Designing a minibinder for a Dreissena polymorpha Bcl-2 homology region 1-3 domain-containing protein

Target sequence: MNTYLQKGLLELQNNKYSKAIFDVVNTVPVCKTVFVLIANEMLPDLNWGRILTLYTFQQQMVKKSNYDPEFSEFTEIWLKQNVTPWIEANGGWEGLNTFLHGRKSIGEYLRESLTFLWNWNK

Starting binder: NILLEILDPLLPEARKLLANPEELASNPKVMRRYVRVLRGIGKVLAKMMDIAFGNGDDDDEEEEEEQ

Computed backbone of the complex, before any changes:
Amino acid sequence: MNTYLQKGLLELQNNKYSKAIFDVVNTVPVCKTVFVLIANEMLPDLNWGRILTLYTFQQQMVKKSNYDPEFSEFTEIWLKQNVTPWIEANGGWEGLNTFLHGRKSIGEYLRESLTFLWNWNK
Amino acid sequence: NILLEILDPLLPEARKLLANPEELASNPKVMRRYVRVLRGIGKVLAKMMDIAFGNGDDDDEEEEEEQ
């Protein structure tokens, strides 16, 4: 998994709307068709926020499936096929990093950087 | 929040439709309703995350403080 994507997914978990994703996952069955029907509605007007949402939804559904290999592979391939062209047109995964840093205050950025380095050196 | 008000009824409706899987499987009108509910959930999630990431904390509440 891409490092910038991992960072964005962690930031989404602190977002006030992240609970809505969990509530949806807890409501719907683990089913390829259900995943596609919900995820497909996010593809018009893609942006980095929607990219993060799609991957969070996929990861939570995979977790609910108890990491079923067939479901995991299908949903990962489906997502990559549908979002990769947009990602490449918008700077690749480096574009996500720029998006994430553009949203943070200087103090928040420094604090997260120091926390990351501290935990890494333990 | 209007998006949460839209989402709040969709989740129970999806649960209700799944509670009778035989009817869901055999009745095209019920299946179409389930598909519509699932698509509605996706649209609301998309809009919630557009707001969460696209607008910041938006609102034009950048009002001045009065002295």

All structures and binding effects here are computed predictions, untested by experiment.

Problem: What do M49L, A52L and F53N do to the starting binder?

Solution: Predicted affinity decreases, so the start remains the incumbent. In the binder's third helix, F53 lies among target L12, G49, L52, F99 and R103, whereas N53 keeps only F99. L49 trades target Y17, I21 and T53 for G49, and the pose shifts. L52 leaves target Y17 for N15 and a backbone hydrogen bond to R103, apparently too little compensation.

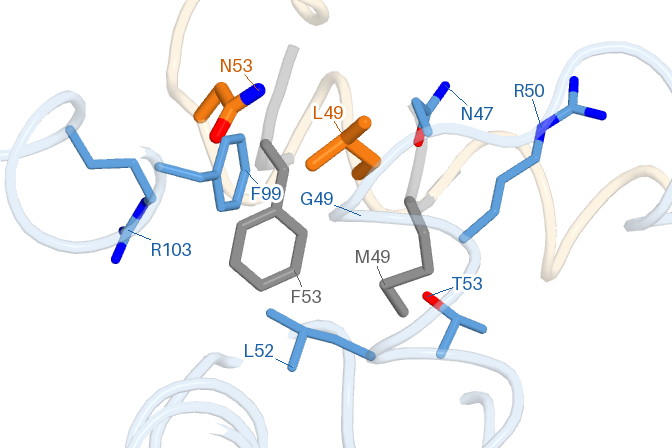
F53N and M49L near target G49, L52 and F99, with old side chains gray, new ones orange and target residues blue. The close-ups each come from a single predicted structure, whose polar contacts are dashed; the text goes by what most predictions agree on, which may be fewer bonds.

Problem: How do R39Q and K43R, both in the third helix, fare?

Solution: They are expected to help, and both enter the incumbent. Both positions still touch target E41, but the salt bridge moves from binder position 39 to 43. Arginine may reach the carboxylate better from there.

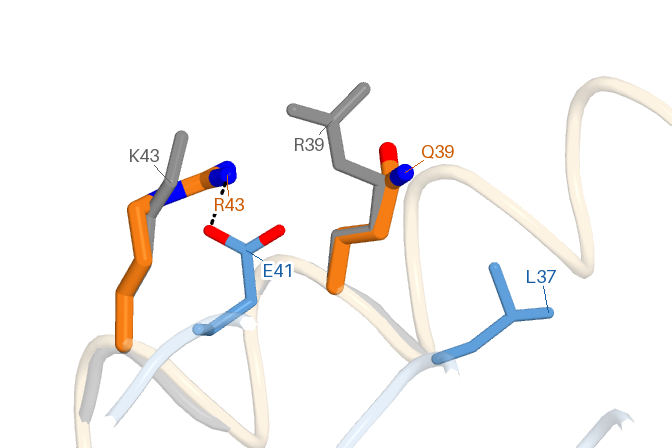
R39Q and K43R near target L37 and E41.

Problem: What follows from I41W with R43K?

Solution: Predicted affinity decreases sharply. The incumbent's I41 rests against target V24 and its R43 pairs with target E41, but the variant cannot be placed reliably. Tryptophan may be too bulky here, although the lysine could also contribute.

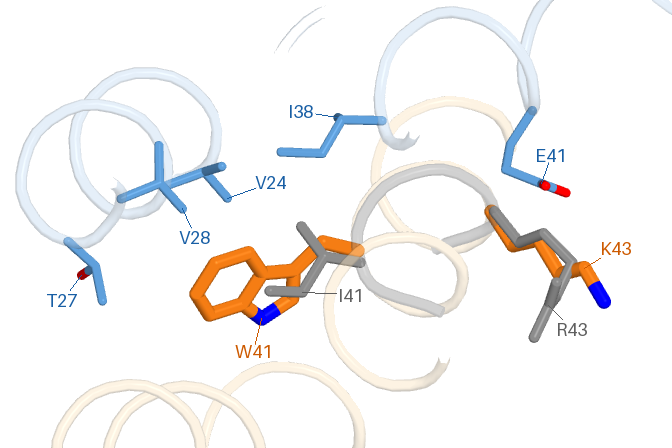
I41W and R43K near target V24, I38 and E41.

Problem: How does the binder respond to Q39N and F53S?

Solution: The predicted effect is strongly negative. N39 still meets target E41, but S53 only grazes target G49 and F99. The likelier cause is that small, polar serine vacates the largely hydrophobic site the ring filled.

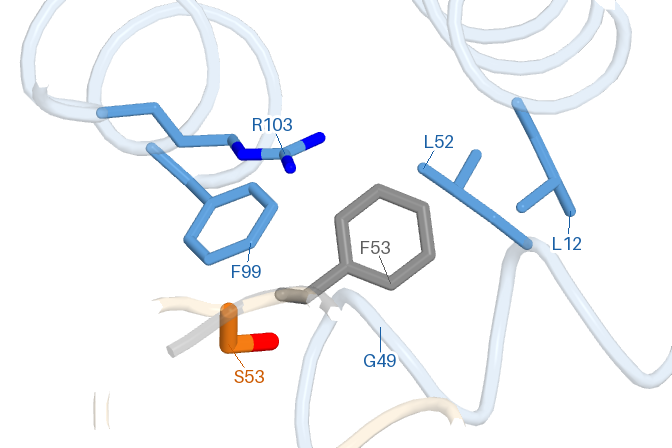
F53S near target L12, L52 and F99.

Problem: What about V35I, G42Y and F53D together?

Solution: They are predicted to be very damaging, and no dependable pose emerges. In the incumbent, V35 touches target L37, and G42 sits beside target I38, E41 and M42. Tyrosine may crowd that spot, while aspartate removes the ring at 53.

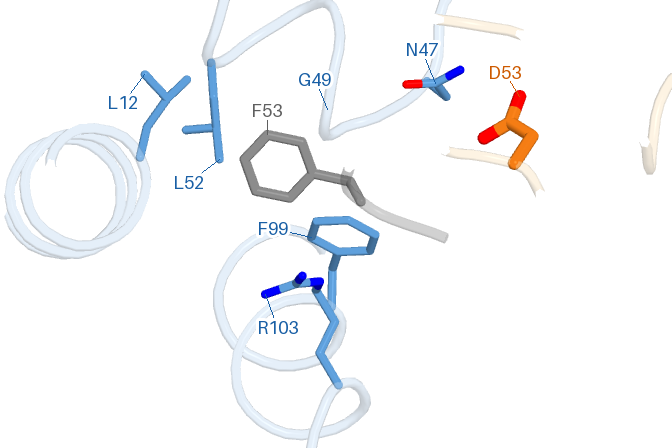
F53D near target L52, F99 and R103, with the variant laid onto the incumbent's pose.

Problem: What happens when F53D comes with Y34V and N55T?

Solution: Predicted affinity decreases. D53 forms a salt bridge with target R103, but the pose shifts and binder M49 leaves target Y17 and I21. The light contacts of Y34 (target P29, V34) and loop residue N55 (target N47) also vanish. A charge pair seems a poor replacement for hydrophobic burial.

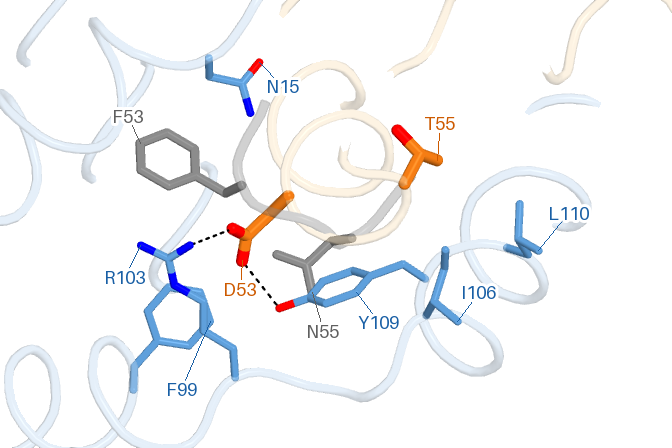
F53D and N55T near target F99 and R103, with the old binder laid onto the new pose.

Problem: What is the effect of I51L and F53K?

Solution: The pair is expected to hurt. L51 sits more firmly against target Y17, but K53 finds no lasting partner, and binder M49 again loses target Y17 and I21. Lysine probably suits neither the nonpolar site nor the positive target R103.

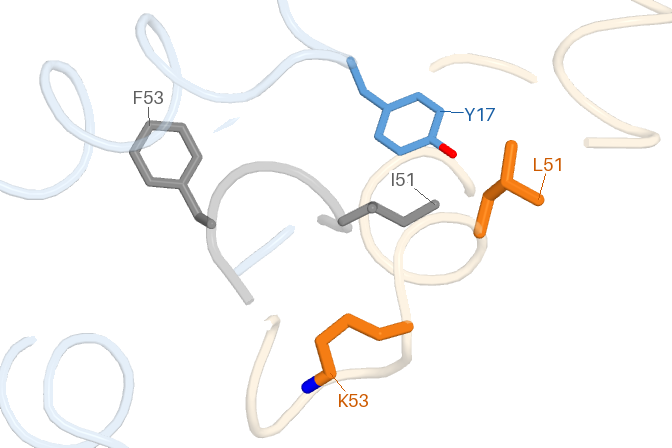
F53K and I51L with target Y17, the old binder laid onto the new pose.

Problem: How do L38Y, Q39K and D50H fare?

Solution: Predicted affinity drops steeply, leaving no trustworthy pose. The incumbent's L38 nestles among target V34, L37 and I38, Q39 touches target E41, and D50 bonds to target N47 and R50. Crowding at 38 and the lost negative charge at 50 are both plausible causes.

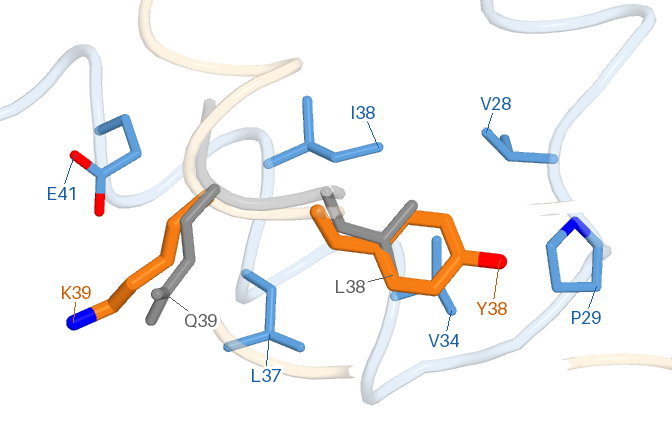
L38Y and Q39K near target V34, L37, I38 and E41.

Problem: What comes of R15D, A46L and D50P?

Solution: The predicted effect is severely negative, and the pose is uncertain. The substitutions remove first-helix R15, which hydrogen-bonds to target T27, enlarge A46 beside target M42 and R50, and eliminate D50's salt bridge. Proline may also distort the third helix.

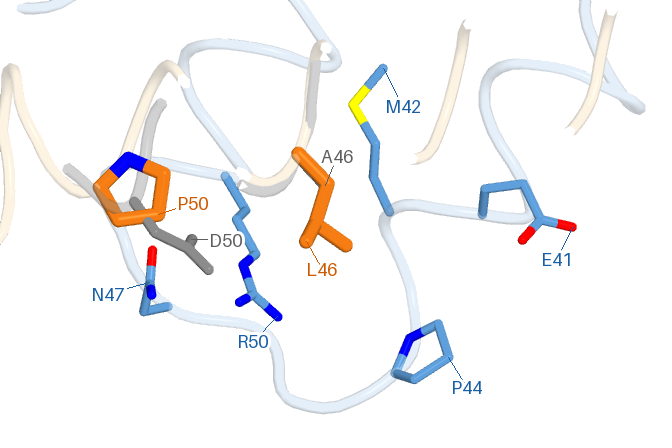
A46L and D50P near target M42, N47 and R50.

Problem: What do G42L and M48I do?

Solution: They are expected to hurt greatly, and the model finds no reliable placement. Isoleucine could disturb the fit M48 has with target Y17 and A20. Still, both larger residues tried at binder position 42 accompany an uncertain pose, suggesting little room there.

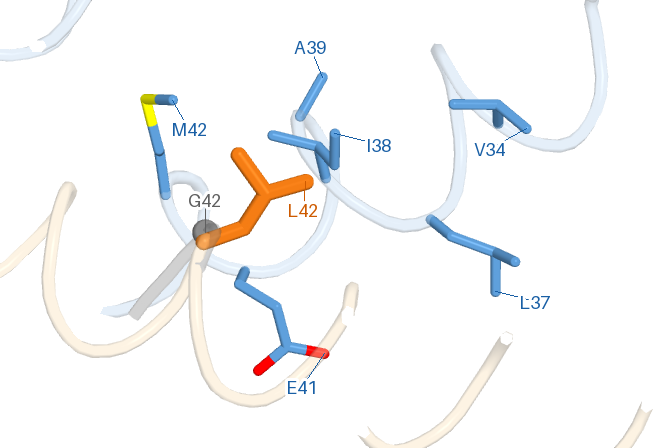
G42L near target I38, E41 and M42, with the variant laid onto the incumbent's pose.

Problem: How does the binder take K29A, A46G and N55Y?

Solution: Predicted affinity increases, and all three are carried forward. N55 only brushed target N47, whereas Y55 lies against both N47 and F99, plausibly covering more nonpolar surface. G46 loosens contact with target M42 and R50, binder L45 loses target V24, and position 29 stays off the interface. No substitution can be credited alone.

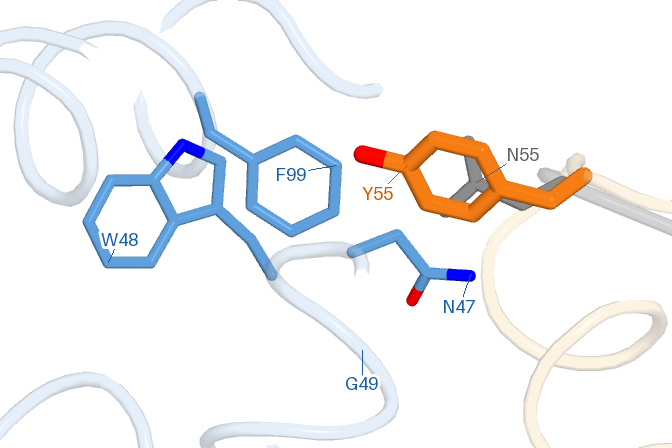
N55Y near target N47 and F99.

Problem: What results from L38E, I41V and M49F?

Solution: They are predicted to be tolerated, with no gain, so the incumbent stays. F49 adds target L12 and I21 to methionine's Y17 and T53, while E38 loses target L37 and V41 keeps target V24. Gains and losses may cancel.

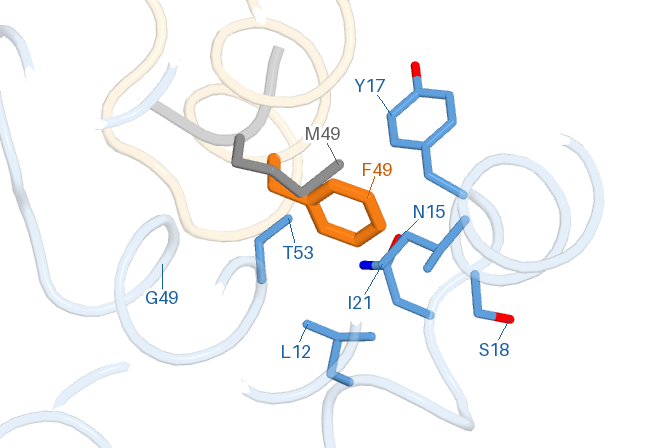
M49F near target L12, Y17, I21 and T53.

Problem: What about D50E and D58E, which both preserve charge?

Solution: The predicted effect is negative. E50 keeps the hydrogen bond to target N47 and the salt bridge with target R50, and loop position 58 has no stable contact either way. The contacts do not explain the decline.

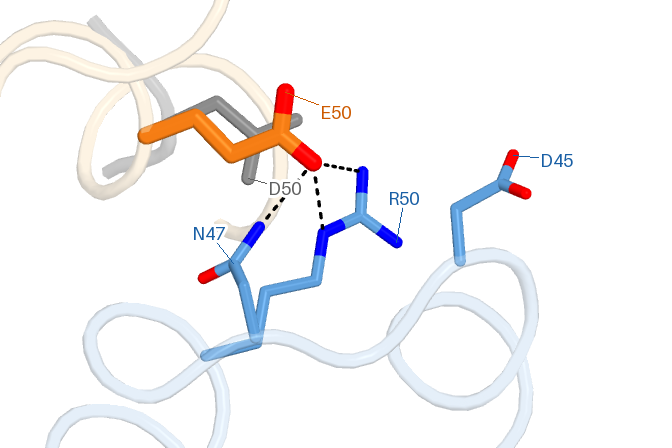
D50E near target N47 and R50.

Problem: How do P12A and M49G fare?

Solution: The pair is predicted to be advantageous and joins the incumbent. Binder G49 gives up methionine's hold on target Y17 and only skims target G49, R50 and T53. However, binder G46 gains a backbone hydrogen bond to target R50, and binder L7 and L45 reach target V24. The helix may settle closer, though A12, off the interface, could help by regularizing the first helix.

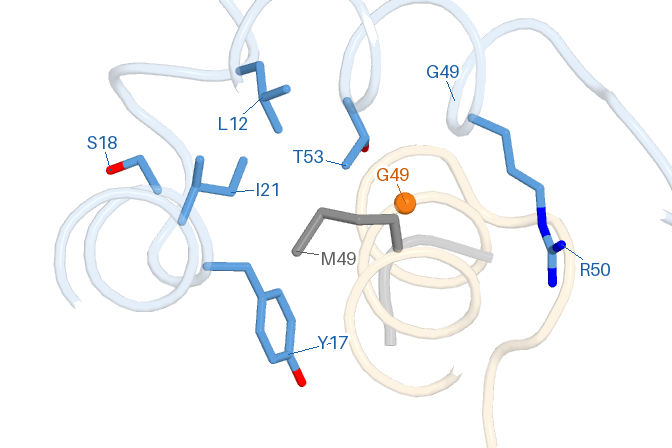
M49G near target Y17, G49, R50 and T53.

Problem: What follows from M31Q and G40A?

Solution: Predicted affinity is essentially unchanged, and neither is kept. Both third-helix positions lack lasting target contacts before and after. Binder F53 gains a backbone hydrogen bond to target R103, without evident benefit.

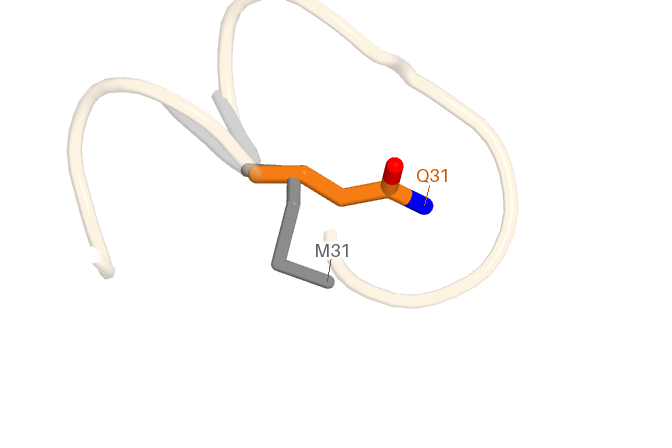
M31Q, with no target residue close enough to be drawn.

Problem: What do N1H, L7N and L45F do?

Solution: Predicted affinity decreases. F45 adds target A20, I38 and F57 to leucine's partners, but H1 loses the hydrogen bond to target Y17, and polar N7 withdraws from target A20 and V24. Those losses may outweigh the ring's wider reach.

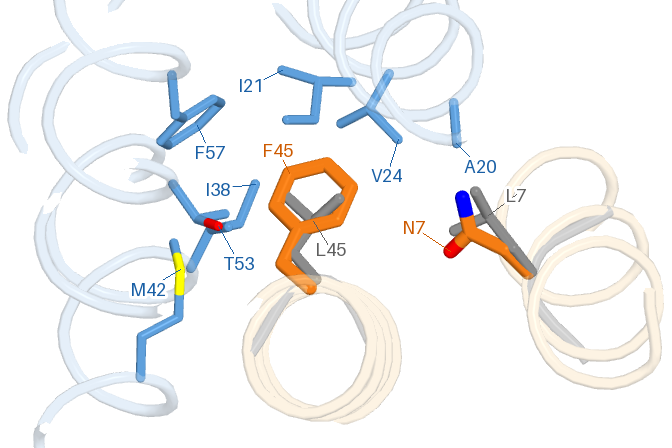
L45F and L7N near target A20, V24 and F57.

Problem: How does the binder respond to N1V and R43H?

Solution: The combination is expected to hurt badly. V1 cannot make asparagine's hydrogen bond to target Y17, and H43, shorter and mostly neutral, loses the salt bridge with target E41. Either loss could matter.

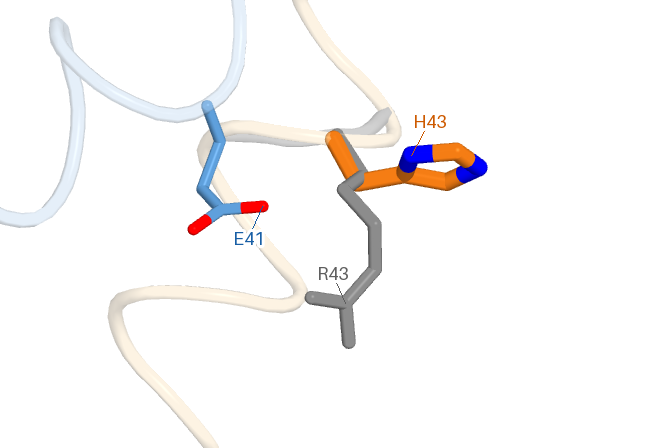
R43H near target E41.

Problem: What is the effect of L7M and K47E?

Solution: The predicted effect is neutral, so the incumbent stands. M7 keeps target V24 but loses A20, while binder L4 gains target Y17. E47, like lysine, only brushes target R50, so the reversed charge yields no salt bridge.

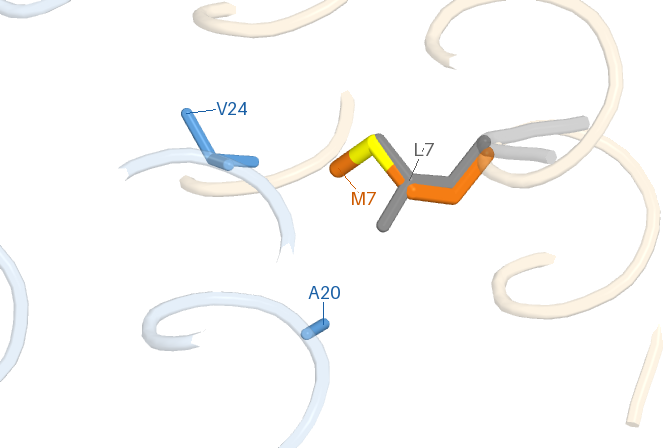
L7M near target A20 and V24.

The best design carries P12A, K29A, R39Q, K43R, A46G, M49G and N55Y. Its modeled interface is confident, and its predicted affinity is far above the start's.

Final binder: NILLEILDPLLAEARKLLANPEELASNPAVMRRYVRVLQGIGRVLGKMGDIAFGYGDDDDEEEEEEQ

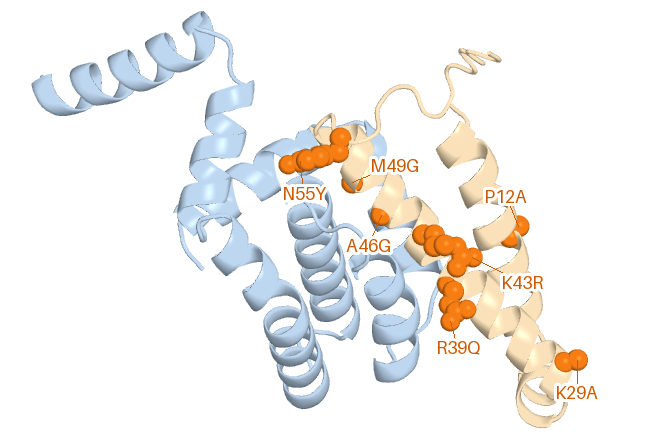
The final complex, target pale blue and binder pale orange, with side chains that differ from the start as orange spheres.

The predictions favor a hydrophobic binder face, with L7, L11, L38, I41, L45 and M48 covering the target's surface from Y17 to M42. They favor aromatic F53 in the site around target L12, L52 and F99, with Y55 alongside. The preferred polar contacts are binder R43 with target E41, D50 with target N47 and R50, and N1 with target Y17. Glycine suits binder positions 42, 46 and 49, although 49 also accommodates phenylalanine.

The predictions argue against polar or charged residues at binder position 53, bulk at 41 or 42, and replacing R43 or D50. Since these substitutions all came in combinations, the recurring patterns deserve the most weight.